The binder covers a mostly helical patch on an acyl-CoA thioesterase from a Bacteroidales bacterium. The patch joins a helix and loop at the target's C-terminal end with the tip of an earlier helix and a lysine near the N-terminus. All structures are computed, and every binding outcome is a prediction drawn from them, not a measurement.

Target sequence: MDTSNYVFKHHYPVQVRMTDLDPVGHVNNGIQLSYYDLGRLNYLETLQNKKIDWNEIDMVIVHIACDFVDSIYFYDKIVVETKVLEIGNKSVKMLQRIVNSETNEIKSTCYSVMAGYDKDNNSSKQILEAFKQQVCLFEEGD

Starting binder, 74 residues: GKKVRYNFAAQYDKETNIVTVWLMRKVEGEPYSKSVARLEYDYDEEWDEMVEDLSEKLGESKEEVEEKIREKIQ

In silico complex, binder last:
């Protein structure tokens, strides 16, 4: 996915661990999904100024699609950049990318969809209006 | 010193009759606004207190703030 036309305001540094590497010394593609999870979590915690409460989860990932563009090496300084693309009635569409912060090279991109989740009824639910408002203030600046 | 602006997000829960307000702060030179406080007000008993608190924090008239609250909690 081409991300060059989007502005990313949220950046989350991630340390590459030796155990993240495949036999040829590159970060395993599957491990990059865990980096995206960290970025997404930090985005949400930053937006709400609140650590996640695992007993009160109200959104769940229902779709992830990644493009792996360039290899990530152990000493690369990488950041996960995260933004919300669209908020529907019961869904949040997000775009993320991993970038080398020193070279500005895009290493991979990730598109994901979260669905509103009612834990007590194990069913979908509407995205809260306050969440939509917070995202608007975050992404638009004013 | 850097300029600071406030805005807010709001949610009304008719089951509890509580309005929750997230105070959002933008600091000049930082890339995004973020929540700095979470406040709860009873819709019937604390409406005027909520309007006054937000009017003071935003530096806007009570009339302007009340209109914004009603738009956000529709």
């Amino acid at each position: 996915m081409d991300t060059s036309n989007y502005v990313f305001k949220h950046h989350y540094p991630v340390q590459v661990r030796m155990t993240d590497l495949d036999p040829v010394g590159h970060v395993n593609n599957g491990i990059q999904l865990s980096y995206y999870d960290l970025g997404r979590l930090n985005y949400l915690e930053t937006l709400q100024n609140k650590k996640i409460d695992w007993n009160e989860i109200d959104m769940v990932i229902v779709h992830i699609a990644c493009d792996f563009v360039d290899s990530i090496y152990f000493y690369d300084k990488i950041v996960v950049e995260t933004k919300v693309l669209e908020i529907g009635n019961k869904s949040v569409k997000m775009l993320q990318r991993i970038v080398n912060s020193e070279t500005n090279e895009i290493k991979s991109t990730c598109y994901s969809v979260m669905a509103g989740y009612d834990k007590d009824n194990n069913s979908s639910k509407q995205i809260l209006e306050a969440f939509k408002q917070q995202v608007c203030l975050f992404e638009e600046g004013d | 010193g850097k300029k600071v602006r406030y805005n807010f997000a709001a949610q009304y829960d008719k089951e509890t009759n509580i309005v929750t307000v997230w105070l959002m702060r933008k600091v000049e030179g930082e890339p995004y606004s973020k929540s700095v406080a979470r406040l709860e007000y009873d819709y019937d008993e604390e409406w005027d207190e909520m309007v006054e608190d937000l009017s003071e924090k935003l530096g806007e008239s009570k009339e302007e703030v009340e209109e914004k609250i009603r738009e956000k909690i529709q």

The miniprotein meets the target mainly through three strands and a loop. Each design edits the current lead, initially this starting binder, and is compared with it.

Changing alanine 10 to phenylalanine and tryptophan 22 to glutamate makes predicted binding much weaker. In the lead, Ala10 makes a backbone hydrogen bond to target Gln133, and Trp22, on the second strand, rests against target Ala130 and Gln134. The variant has no reliable pose. Trading a broad ring for a charge may remove useful packing, but the added bulk at position 10 could also contribute.

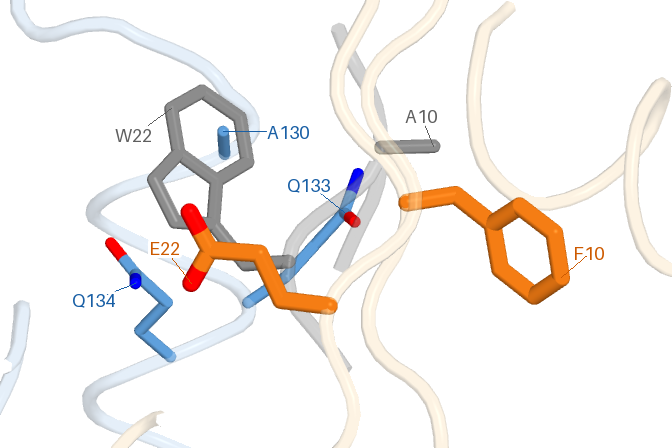
Tryptophan 22 to glutamate and alanine 10 to phenylalanine, overlaid on the earlier pose near target Ala130, Gln133 and Gln134, with old side chains gray, new ones orange and target residues blue. These views use one predicted model apiece and draw its polar contacts as dashes; some don't hold up in repeat predictions, and the text doesn't count them.

With tryptophan 22 to asparagine and lysine 34 to serine, the design is a far poorer predicted binder. Again the model cannot place it with confidence. Lys34 only grazes target Thr46 in the lead, so the lost tryptophan ring is the likelier cause, though neither edit is isolated.

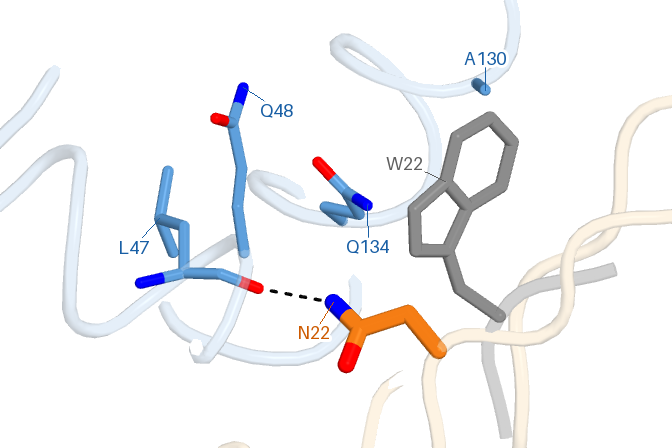
Tryptophan 22 to asparagine, with target Leu47, Gln48, Ala130 and Gln134.

Tyrosine 32 to valine is predicted to be neutral. This loop tyrosine lies against target Lys9, Thr46 and Phe138. Valine gives up Thr46 but keeps the other two, suggesting that a smaller nonpolar group suffices here. The lead keeps its tyrosine.

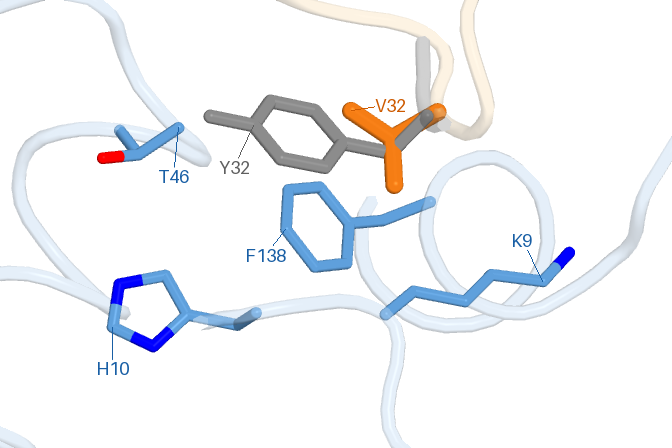
Tyrosine 32 to valine, with target Lys9, His10, Thr46 and Phe138.

When alanine 10 to valine is paired with serine 33 to proline, the modelled interaction gets much stronger. Val10 retains the backbone bond to target Gln133. In the loop, Ser33 hardly reaches target Leu137 and Phe138, whereas proline's nonpolar ring settles against both. That packing may explain the gain, although valine also suits a strand and could steady it. Both edits enter the lead.

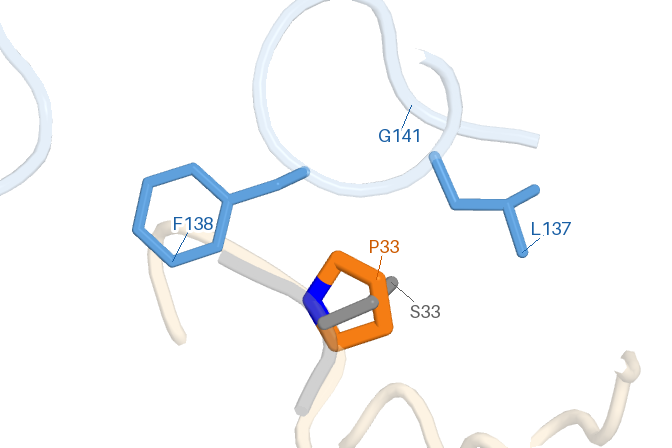
Serine 33 to proline, with target Leu137, Phe138 and Gly141.

Asparagine 7 to valine together with tyrosine 32 to isoleucine is predicted to be strongly deleterious. Asn7, on the first strand, lies against target Leu137 in the lead, but the variant has no dependable pose to compare. Since the similar valine is tolerated at position 32 in the starting binder, suspicion leans toward position 7, without proof.

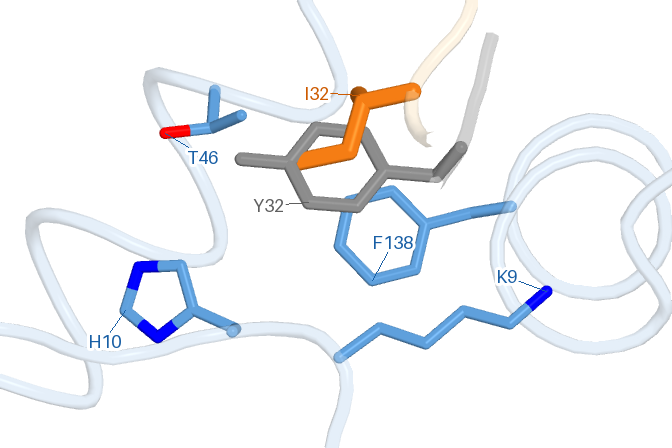
Tyrosine 32 to isoleucine, with target Lys9, His10, Thr46 and Phe138.

Proline 33 to tyrosine plus serine 35 to asparagine gives a better predicted binder. Tyr33 leaves target Phe138 but keeps Leu137, extends to Gly141 and Asp142, and hydrogen bonds to the aspartate. On the third strand, Asn35 preserves serine's backbone bond to target Asn49, while adding contact with Gln48 and a hydrogen bond to the Leu47 backbone. Elsewhere, binder Asn7 bonds to target Asp142, and the backbone of binder Pro31 to target Lys9. Both longer side chains plausibly help by reaching new partners, and this becomes the current lead.

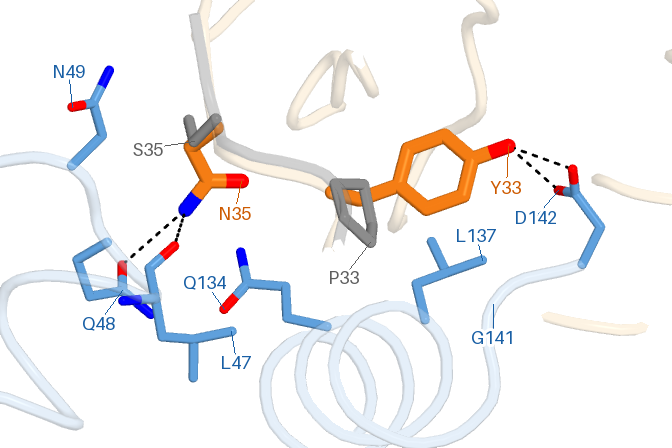
Proline 33 to tyrosine and serine 35 to asparagine, with target Leu47, Gln48, Asn49, Leu137, Gly141 and Asp142.

Predicted binding is weaker with glutamine 11 to leucine and glutamine 74 to glutamate. Gln11, on the first strand, touches target Leu128 and hydrogen bonds to the backbone of Glu129 and Ala130, where the helix begins. Leucine has no polar tip for those bonds and only brushes Leu128 and Ala130. Position 74 makes no lasting target contact before or after, which points toward position 11.

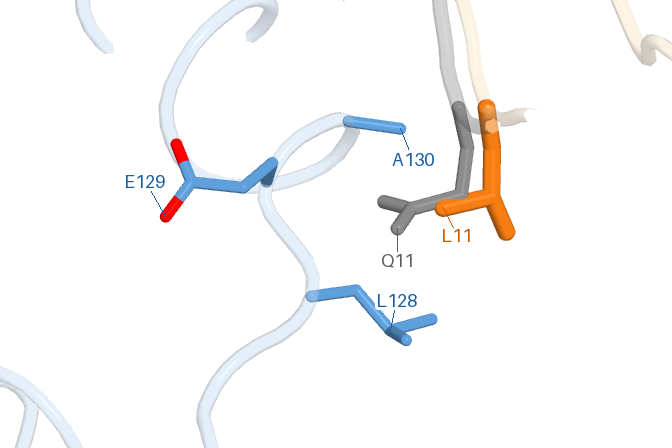
Glutamine 11 to leucine, with target Leu128, Glu129 and Ala130.

Combining tyrosine 33 to serine with asparagine 35 to tryptophan makes the modelled interaction much weaker. No trustworthy pose emerges. Serine is probably too short to span target Leu137 to Asp142, and tryptophan may crowd the space beside target Leu47 to Asn49. Either could be responsible.

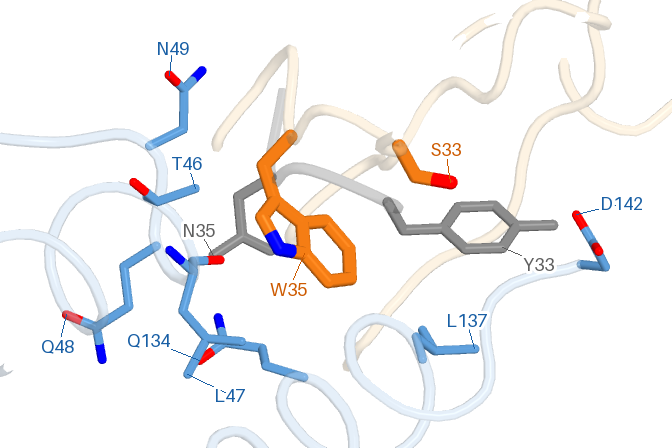
Tyrosine 33 to serine and asparagine 35 to tryptophan, with target Leu47, Gln48, Asn49, Leu137 and Asp142.

Arginine 5 to lysine with tyrosine 32 to tryptophan yields a poorer predicted binder. Binder Lys5 keeps arginine's salt bridge to target Asp142, and Trp32 meets the same three target residues as tyrosine. Binder Asn35 loses its bond to the target Leu47 backbone, but the contacts offer no clear explanation.

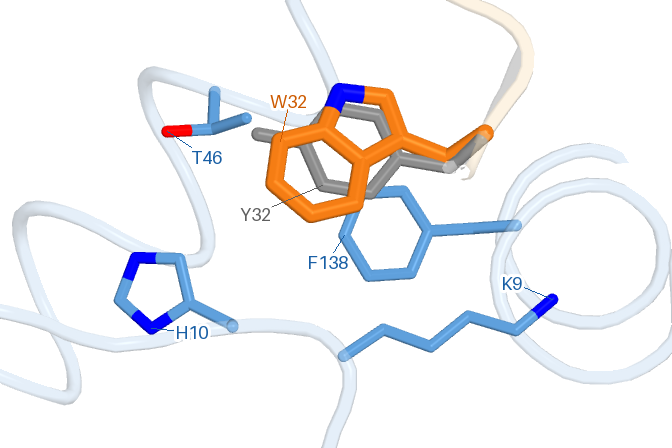
Tyrosine 32 to tryptophan, with target Lys9, His10, Thr46 and Phe138.

The edits proline 31 to tyrosine and lysine 34 to glutamate are together predicted to be strongly deleterious. Tyr31 still hydrogen bonds to target Lys9 and adds contact with Glu140, while Glu34 loses lysine's faint touch on target Thr46 and Leu47. Despite some new contacts elsewhere, binder Tyr32 comes off target Thr46 and binder Asn35 off target Gln48. Removing the rigid proline may reshape the loop, or the charge reversal may disfavor this placement.

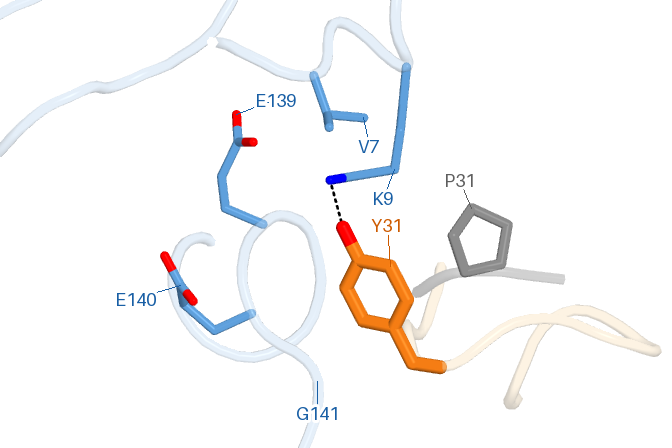
Proline 31 to tyrosine, with the old binder overlaid on the new pose, near target Val7, Lys9, Glu139, Glu140 and Gly141.

After phenylalanine 8 to leucine and tyrosine 32 to lysine, predicted binding is far weaker. Either residue at position 8 only skims target Gln133 and Leu137. Lys32 retains target Phe138 but loses Thr46 and Lys9, whose positive charge may repel it. An effect of Leu8 on the binder's own fold is also possible.

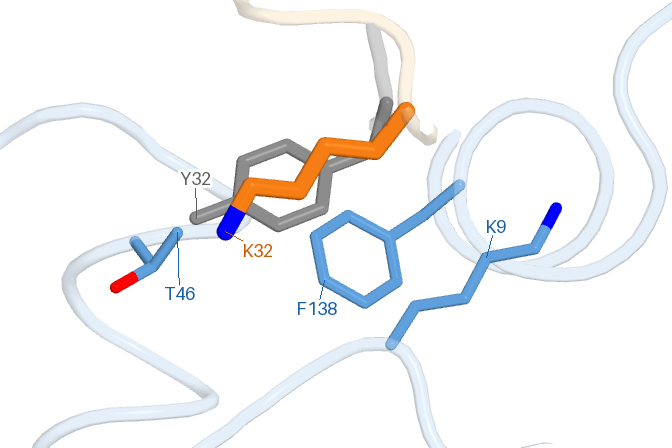
Tyrosine 32 to lysine, with target Lys9, Thr46 and Phe138.

For tyrosine 32 to asparagine with lysine 72 to leucine, the modelled interaction gets weaker. Leu72, in the binder's second helix, keeps both the packing and the backbone bond to target Gln133. Asn32 holds only target Phe138. Unlike valine, it loses target Lys9, so this polar replacement is a plausible cause.

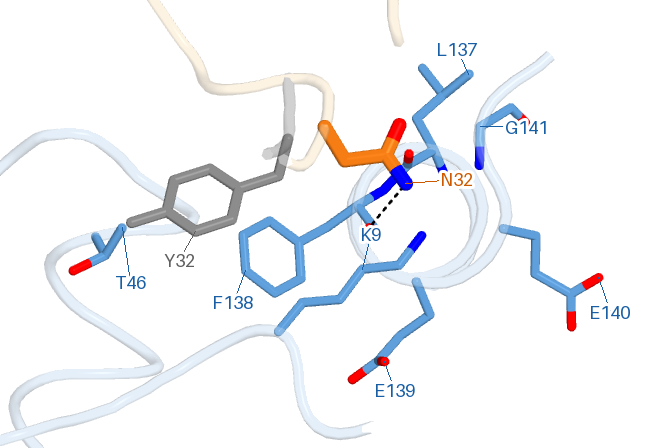
Tyrosine 32 to asparagine, with target Lys9, Thr46, Leu137 and Phe138.

Asparagine 7 to aspartate alongside tyrosine 33 to phenylalanine is predicted to be deleterious. Both residues stay against target Leu137, but both lose their hydrogen bonds to target Asp142. Phenylalanine lacks the hydroxyl, and aspartate brings a like charge. Binder Arg5 also trades its Asp142 salt bridge for a bond to that residue's backbone. The acidic end of the target seems to be less well matched, though the two edits cannot be separated.

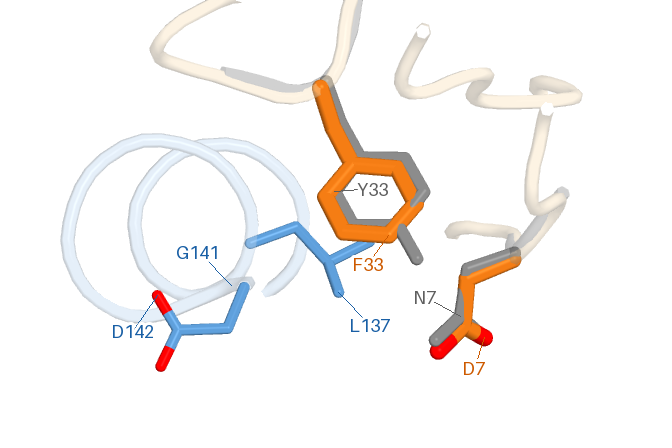
Asparagine 7 to aspartate and tyrosine 33 to phenylalanine, with target Leu137, Gly141 and Asp142.

Tryptophan 22 to tyrosine leaves predicted binding about the same. Trp22 rests on target Ala130 in the current lead, and tyrosine covers both Ala130 and Gln134, so another aromatic ring appears adequate. Binder Asn35 loses its bond to target Leu47 at no evident net cost. The lead retains tryptophan.

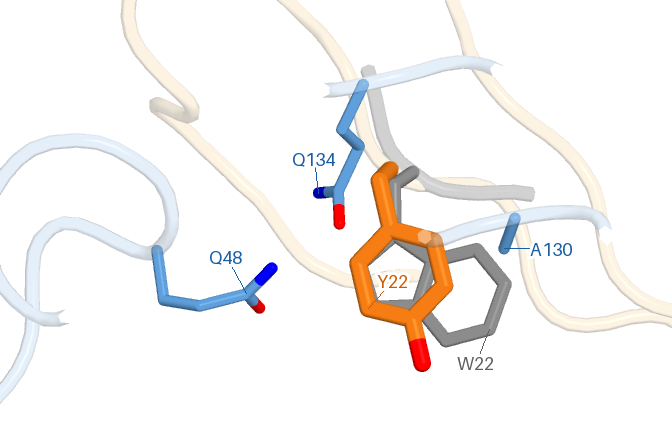
Tryptophan 22 to tyrosine, with target Gln48, Ala130 and Gln134.

On its own, glutamine 74 to glutamate is predicted to be neutral. The binder's terminal residue, previously without a steady partner, now puts a negative charge near target Glu129 with no apparent penalty. The edit is not kept, but it implicates Leu11 in the earlier design that paired them.

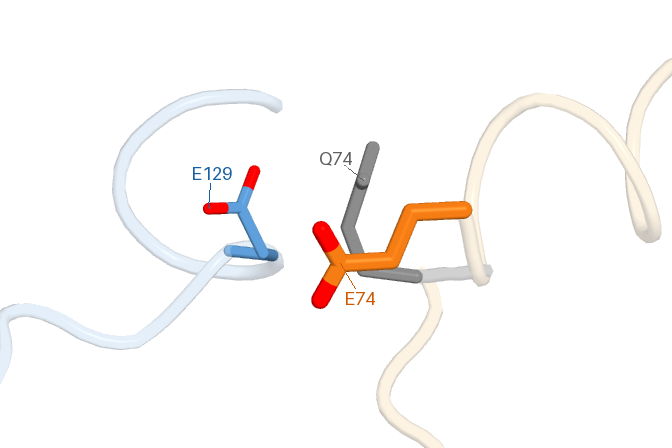
Glutamine 74 to glutamate, with target Glu129.

Glutamine 11 to tyrosine with methionine 24 to tyrosine produces a much poorer predicted binder. Tyr11 still touches target Leu128 but forfeits the bonds to the Glu129 and Ala130 backbone. On the second strand, Tyr24 keeps methionine's packing against target Gln134 and Leu137, and adds hydrogen bonds to Gln134 and the Leu47 backbone. Binder Ala9 and Pro31 also lose contacts. The visible damage centers on the first strand, suggesting position 11 as the cause.

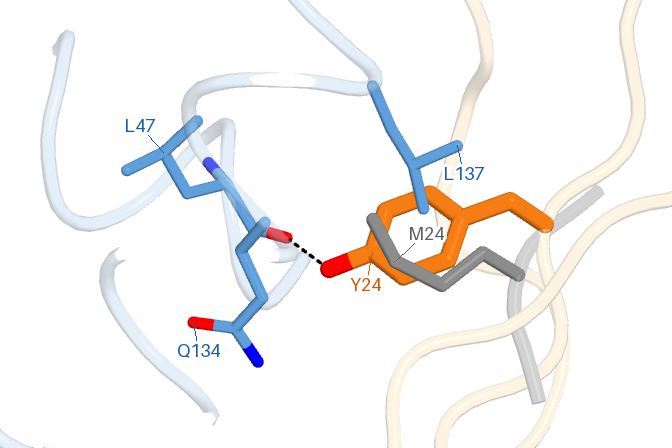
Methionine 24 to tyrosine, with target Leu47, Gln134 and Leu137.

With methionine 24 to tyrosine alone, predicted binding is stronger. The ring lies against target Gln134 and Leu137, and the hydroxyl reaches the Leu47 backbone, linking the two target helices in a way methionine does not. Binder Asn35 gives up its own Leu47 bond and binder Ala9 loses some packing, while binder Gln11, Trp22 and Asn35 gain contact with target Ala130, Gln48 and Asn49, respectively. Tyr24 joins the lead, and the preceding loss can be traced to adding Tyr11.

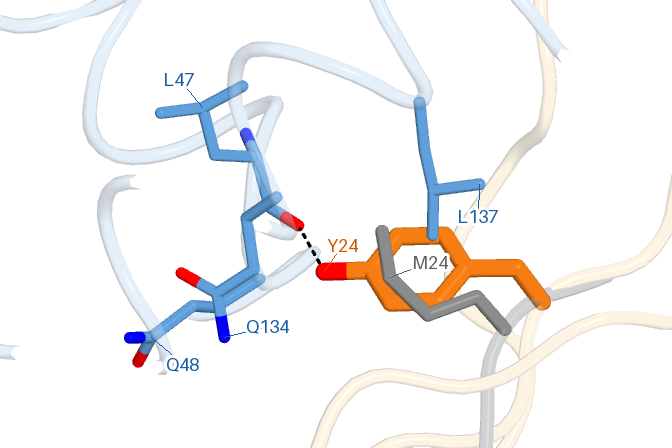
Methionine 24 to tyrosine, with target Leu47, Gln48, Gln134 and Leu137.

Asparagine 7 to phenylalanine makes the modelled interaction much weaker. Asn7 sits against target Leu137, yet this more hydrophobic replacement leaves no credible pose. The ring may not fit beside binder Tyr24 and Tyr33, which touch the same leucine, or the site may need a polar amide. The lead is unchanged.

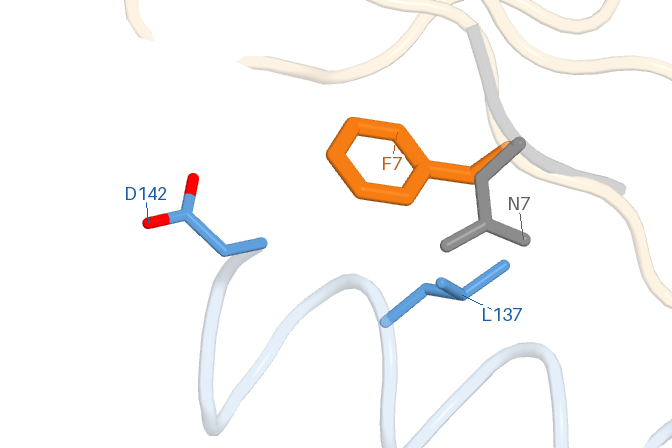
Asparagine 7 to phenylalanine, with target Leu137 and Asp142.

The best design overall is the lead carrying Val10, Tyr24, Tyr33 and Asn35. It is a far better predicted binder than the start, with a confidently modelled interface.

Final binder: GKKVRYNFAVQYDKETNIVTVWLYRKVEGEPYYKNVARLEYDYDEEWDEMVEDLSEKLGESKEEVEEKIREKIQ

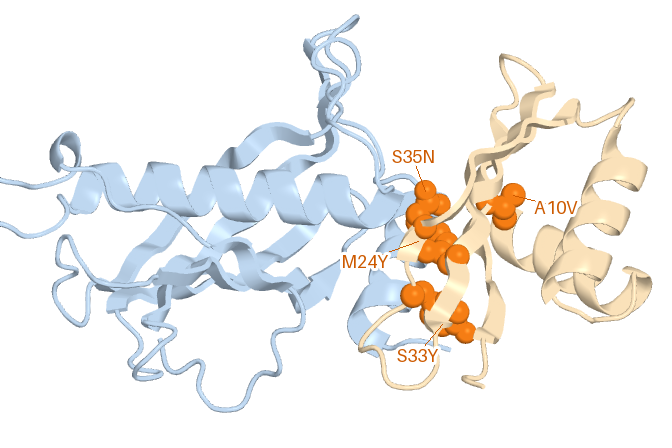
The final complex, with the target pale blue, the binder pale orange and side chains that differ from the start as orange spheres.

Against this target, the predictions favor nonpolar packing along the C-terminal helix, combined with hydrogen bonds to exposed backbone. Binder position 22 suits an aromatic ring over target Ala130, and position 24 suits tyrosine, which covers target Gln134 and Leu137 while bonding to Leu47. Position 11 favors glutamine, whose amide meets the backbone of target Glu129 and Ala130. In the loop, position 32 takes tyrosine, or perhaps valine, against target Lys9 and Phe138. Position 33 favors a ring on target Leu137, with tyrosine in the best design, although its bond to Asp142 does not persist there. Asparagine fits at positions 7 and 35, and backbone bonds from binder positions 10 and 72 to target Gln133, 31 to Lys9 and 35 to Asn49 complete the interface.

The predictions most clearly disfavor phenylalanine at binder position 7 and leucine or tyrosine at 11. With less certainty, since the evidence comes from paired edits, they also argue against small polar or acidic residues at 22, lysine or asparagine at 32, a very bulky residue at 35, and added negative charge beside target Asp142.